Student: The target is RNA polymerase from Paenibacillus, possibly just one domain of it: MAPETEQELEVKLAKKGNHEAFINLIRPLELQMYNIAKAILRHDEDCADALQEAILQAYKSLPSLREASFFKTWLFRILINECNRILRKKSNVVPLHNQEEARHVTPSIDVHIDLREAVYRLEEVSRTIVILHYFRDLPLRQIAEMLDLNEGAVKTRLHRARVTLSEWLANHRERKVNL

The starting minibinder is: HVDEDNPDELLKYAKKEIKRYAKLSKEKGSEAYDEGVRFFEEVLAIFKARGNEEKADELFDYYLRANAQ

A model of the two together, with the target as the first chain:
């Protein structure tokens, strides 16, 4: 007969304000958190920022977690939300095109659209699903849990995302030449 | 048969099969499409498990372009 898991006991202590218990919950998950953040954000500095903010948010919100057994999924939801907030901020600042570099990459060359660029242009939820499934190899059921969606909705959005990406990759060459 | 331990041979084989599944999808519909997705995802997982991110990305790009019609 198994008693309450070590995680469940640590969650109860951390909800009462025990800092050491909270650190013990986070430490074994940090690598997986970083790998998820890296898949979404791509830059190590942004990943560190996302983890730090997600950990802070988790600490402040832990009293609202109703089921100790959901701690991991709940923590990853917080992390994913923070990663997407950072992406929204970066999309307002990132210079995607350099007109001087346009002559360096001529339109007459068979320029292959950057798959990663196309993925980052997807709607936020669809983008997250594609990144987690195809770049982190997470099963759709686990993604559904992390995003608080049913698995059928995740499958439908993934299918639509594949169609959208296929269309953009086929048409990207024409738009670049015309614009 | 293919030497799956050779990543260049595996990629070449996977591209051939993906093209075949894309053609079958146009002829047979959703079942062939689902089989193509499963095949693509299986090979993708192999490259990722081996740490071959370059081949994984190349396969994903090829899959999308092969199914762009």

Tutor: All structures and binding outcomes here are computational estimates, and none has been measured.

Student: What happens when the binder's Asp57 goes to Tyr?

Tutor: It is predicted to bind better and becomes the running best. Asp57, on the binder's third helix, only grazes the target's Leu115 and Phe135. Tyr packs against Leu115 and hydrogen bonds to the target's Arg116 backbone, so a longer, aromatic side chain seems to suit this spot. The binder's Lys48 also gains a salt bridge to the target's Asp137.

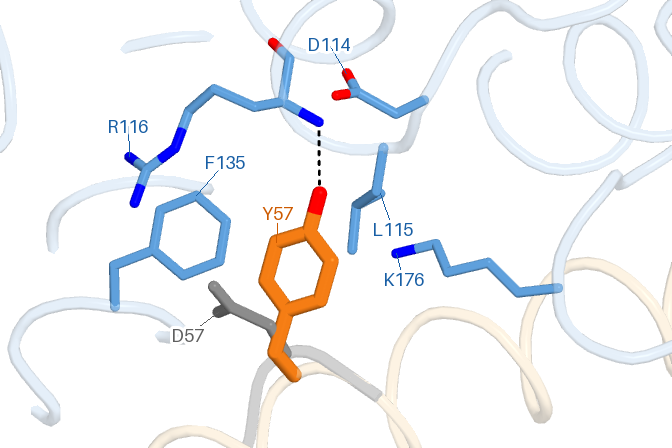
Asp57 to Tyr, with the old side chain gray, the new one orange, and target residues including Leu115, Arg116 and Phe135 blue. These views use one predicted model apiece and draw its polar contacts as dashes; a bond that most other predictions lack is treated as absent in the text.

Student: What about Glu41 to Thr, Arg50 to Gln and Asp61 to Ala together?

Tutor: That comes out far behind in the prediction, with no reliable placement on the target. In the running best, Glu41 on the second helix packs against the target's Tyr134 and hydrogen bonds to it. Arg50 has no stable contact, and Asp61 brushes the target's Leu115 and Leu169. This round cannot separate their effects.

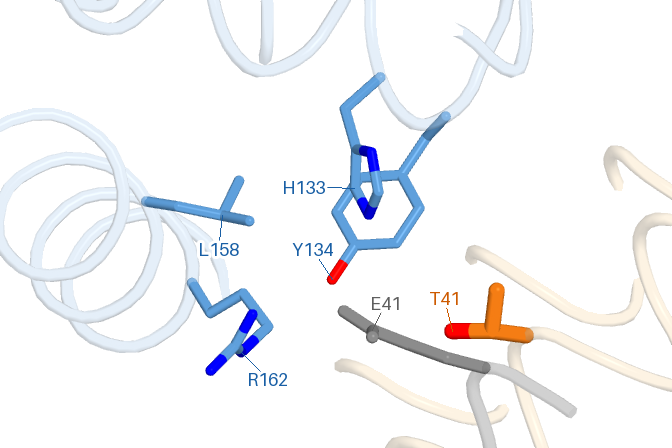
Glu41 to Thr, near the target's His133 and Tyr134.

Student: And Glu41 to Thr alone?

Tutor: It is predicted to bind much worse, again without a trustworthy pose, so this edit suffices for a large loss. Thr can hydrogen bond, but is probably too short to reach Tyr134 as Glu does.

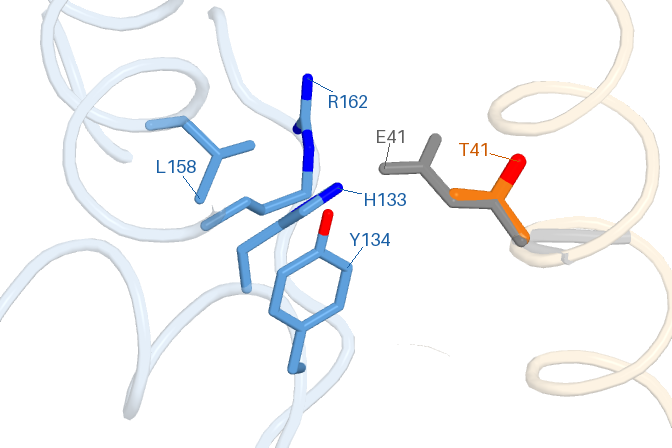
Glu41 to Thr, overlaid on the earlier design's pose, beside the target's His133 and Tyr134.

Student: How do Val37 to Arg, Asp61 to Ala and Leu64 to Met fare?

Tutor: They fall far behind in the prediction, and the binder's position is uncertain. Val37, on the second helix, normally rests against the target's Arg162. Leu64, on the third, packs against the target's Arg162, Leu165 and Leu169. Disturbing both may be costly, but no single edit can be blamed.

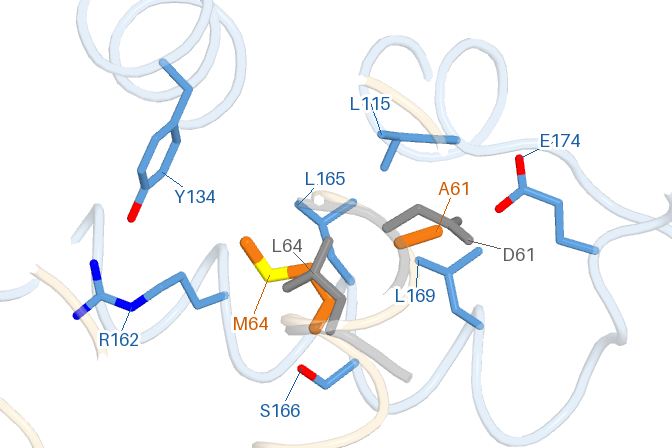
Leu64 to Met and Asp61 to Ala, with the target's Leu115, Arg162, Leu165 and Leu169.

Student: What does Val37 to Arg do by itself?

Tutor: The design is predicted to bind worse. Where Val offers a small nonpolar surface, Arg puts a positive charge close to the target's Arg162, and the two likely repel. The binder's Tyr33 also loses its hydrogen bond to the target's His159.

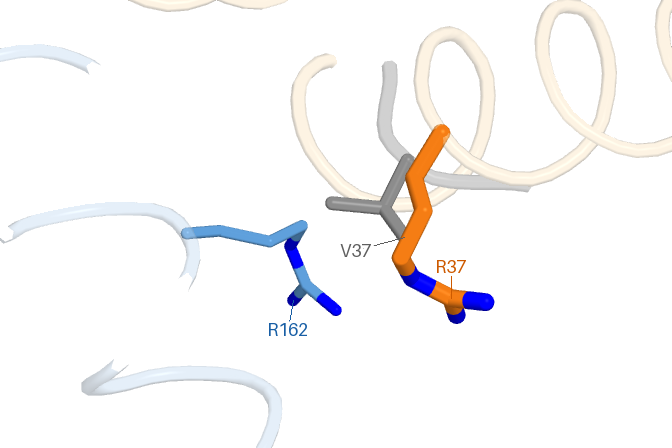
Val37 to Arg, next to the target's Arg162.

Student: Suppose Phe60 goes to Ala?

Tutor: Predicted binding is far worse. From the third helix, Phe60 sits against the target's Leu115, Val130, Tyr134 and Phe135, whereas Ala merely grazes Leu115. That probably leaves a hydrophobic patch uncovered. Lys48 also stops packing against Asp137, and a new hydrogen bond from Glu41 to the target's His133 does not compensate.

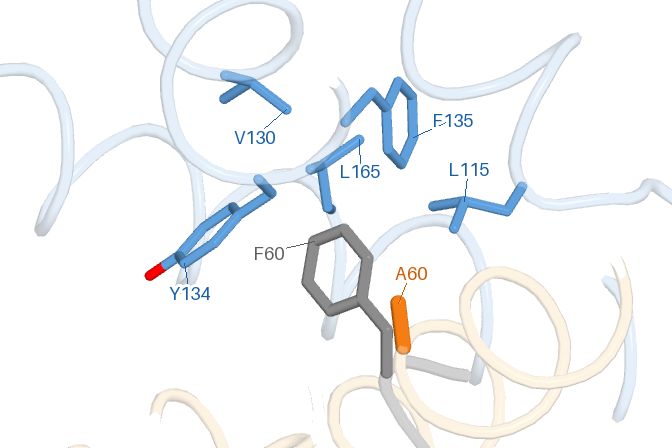
Phe60 to Ala, among the target's Leu115, Val130, Tyr134 and Phe135.

Student: And Lys48 to Leu?

Tutor: This comes out well behind in the prediction, with no dependable pose. Lys48, on the second helix, hydrogen bonds to the target's Tyr134 backbone and pairs with Asp137. Leu's side chain can do neither, which plausibly explains the loss.

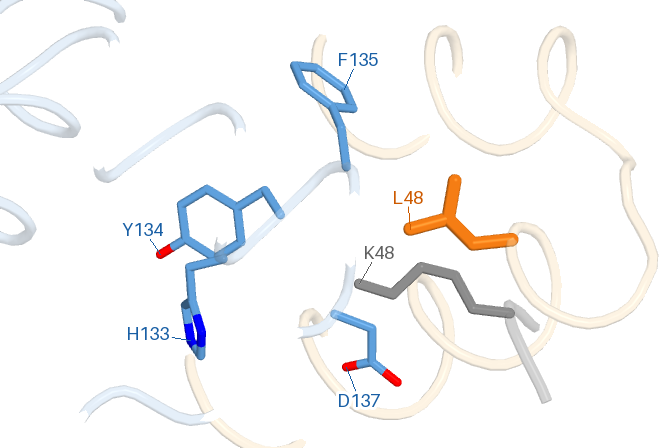
Lys48 to Leu, near the target's Tyr134, Phe135 and Asp137.

Student: What about Glu54 to Asp, Asp61 to Ala and Tyr63 to Phe?

Tutor: The trio is predicted to bind much better and is carried forward with Tyr57 as the running best. All three lie on the third helix. Ala61 packs against the target's Leu115, which Asp only brushed. Asp54 lightly touches the target's His112, where Glu had no lasting contact, and Phe63 grazes Arg162 just as Tyr did.

Elsewhere, Lys48 gains a hydrogen bond to the Phe135 backbone but loses its salt bridge, the binder's Arg65 packs against the target's Arg173, and Tyr33 loses its bond to His159. Removing a charge beside Leu115 may help, but the credit belongs to the group.

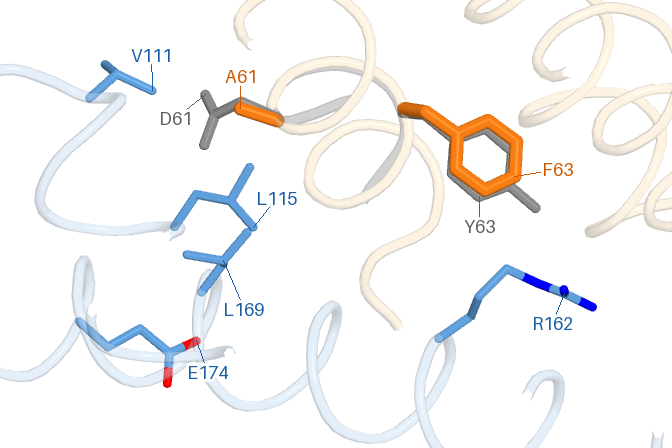
Asp61 to Ala and Tyr63 to Phe, with the target's Leu115, Arg162 and Leu169.

Student: On that design, what do Val37 to Arg, Glu41 to Thr and Leu64 to Met do?

Tutor: They are predicted to bind far worse, and no convincing pose emerges. The original residues support contacts with the target's Arg162, Tyr134 and Leu165. The first two edits each hurt the previous running best, but their shares here are unknown.

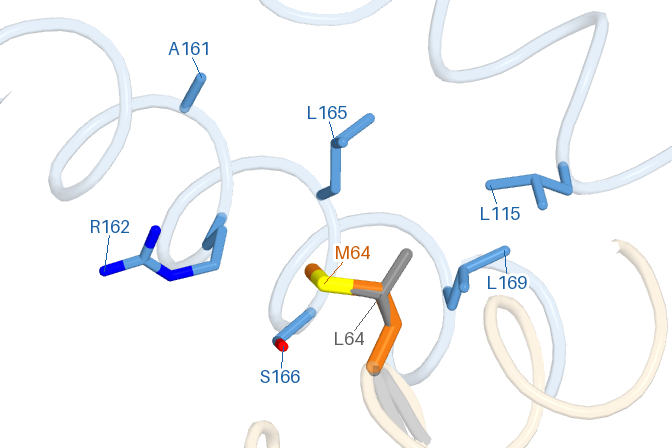
Leu64 to Met, overlaid on the earlier design's pose, with the target's Arg162, Leu165 and Leu169.

Student: And just Glu41 to Thr on this running best?

Tutor: It lands far behind in the prediction. Thr only skims the target's His133 and Tyr134, without Glu's hydrogen bond, and Lys48 loses its bond to the Tyr134 backbone. That supports the idea that reach matters here.

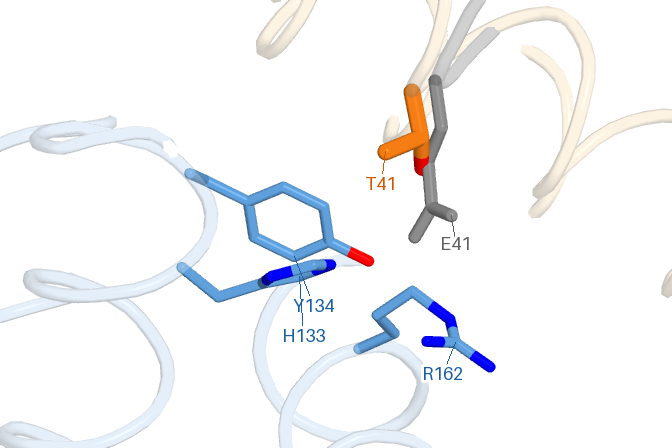
Glu41 to Thr, beside the target's His133 and Tyr134.

Student: How does Leu64 to Met do alone?

Tutor: It is predicted to bind worse. Met keeps the packing against Arg162, Leu165 and Leu169, along with the backbone hydrogen bond to the target's Ser166, so the contacts do not explain the drop. Perhaps branched, less flexible Leu fits more snugly.

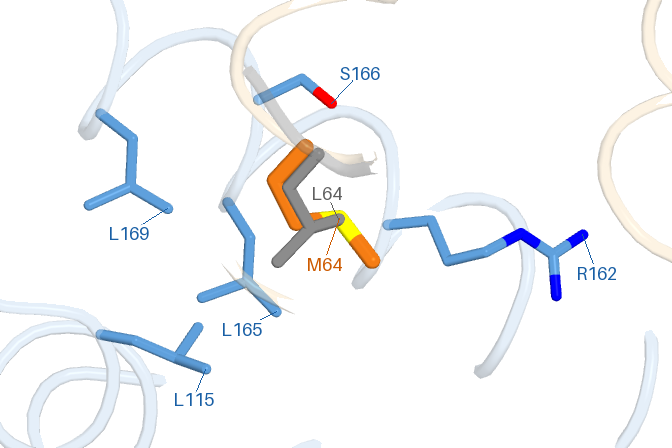
Leu64 to Met, with the target's Arg162, Leu165, Ser166 and Leu169.

Student: What about Phe60 to Gln?

Tutor: That is predicted to bind much worse. Gln hydrogen bonds to the Tyr134 backbone but gives up the ring's packing, while Lys48 loses its bond to the Phe135 backbone. Together with the Ala result, this suggests the patch needs nonpolar bulk.

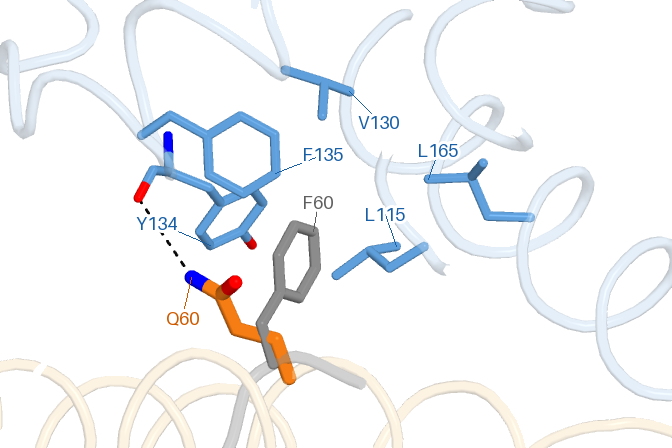
Phe60 to Gln, among the target's Leu115, Val130, Tyr134 and Phe135.

Student: And Asn67 to Gly?

Tutor: The edit comes out behind in the prediction. Asn67, late in the third helix, just touches the target's Ser166, and Gly makes no consistent contact. So small a change explains little, though Gly may also loosen the helix.

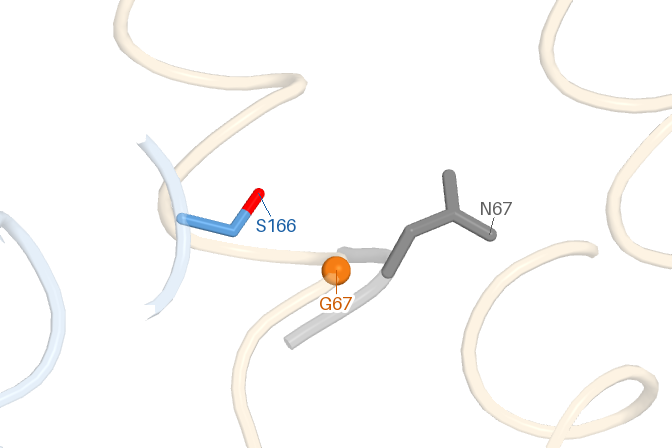
Asn67 to Gly, near the target's Ser166.

Student: What happens with Lys26 to Arg, Val37 to Arg and Glu41 to Thr?

Tutor: Binding is predicted to be far worse, with no reliable pose. Lys26, on the first helix, has no stable target contact. The other edits disturb contacts with Arg162 and Tyr134, and Thr41 alone already causes a large loss, so we learn little about Arg26.

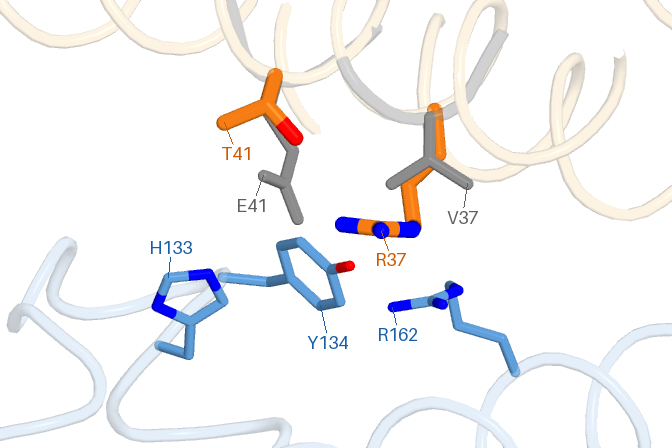
Glu41 to Thr and Val37 to Arg, overlaid on the earlier design's pose, with the target's His133, Tyr134 and Arg162.

Student: How about Glu41 to Ala, Tyr57 to Trp and Leu64 to Ala?

Tutor: The combination trails far behind in the prediction and cannot be placed with confidence. The alanines remove most of the side chains that meet Tyr134 and Leu165. Trp would reshape a spot where Tyr57 now packs against the target's His112, Leu115, Arg116 and Phe135 and hydrogen bonds to the His112 and Arg116 backbones. Trp's own effect remains unknown.

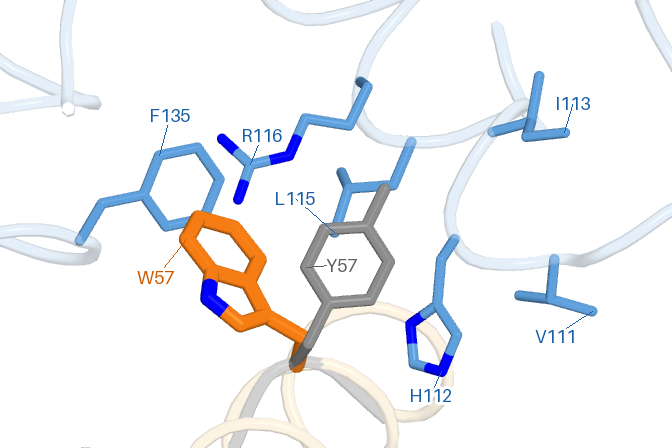
Tyr57 to Trp, overlaid on the earlier design's pose, with the target's His112, Leu115, Arg116 and Phe135.

Student: Which design is best overall?

Tutor: The one carrying Glu54 to Asp, Asp57 to Tyr, Asp61 to Ala and Tyr63 to Phe. It has a confidently modelled interface and is predicted to bind far better than the start: HVDEDNPDELLKYAKKEIKRYAKLSKEKGSEAYDEGVRFFEEVLAIFKARGNEDKAYELFAYFLRANAQ

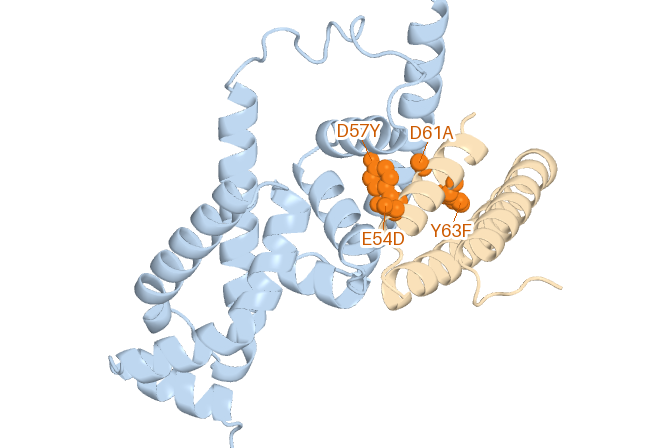
The final complex, with the target pale blue, the binder pale orange, and side chains that differ from the start as orange spheres.

Student: So what does this target want from a binder?

Tutor: On the binder's third helix, the predictions favor aromatic Phe60 against the target's hydrophobic patch, Tyr57 for packing and backbone hydrogen bonds, and Leu64 against Leu165 and Leu169. Small, nonpolar Ala61 is favored as part of a group with Asp54 and Phe63.

On the second helix, they favor long, polar Glu41 and Lys48 reaching the target's Tyr134 and its neighbors, and uncharged Val37 beside Arg162. The binder's Tyr33, Phe40, Leu44, Arg65 and Ala68 also make contacts but remain untested.

The predictions argue most strongly against shortening Glu41, putting Leu at 48, or making position 60 small or polar. They also disfavor a positive charge at 37, Met at 64 and Gly at 67.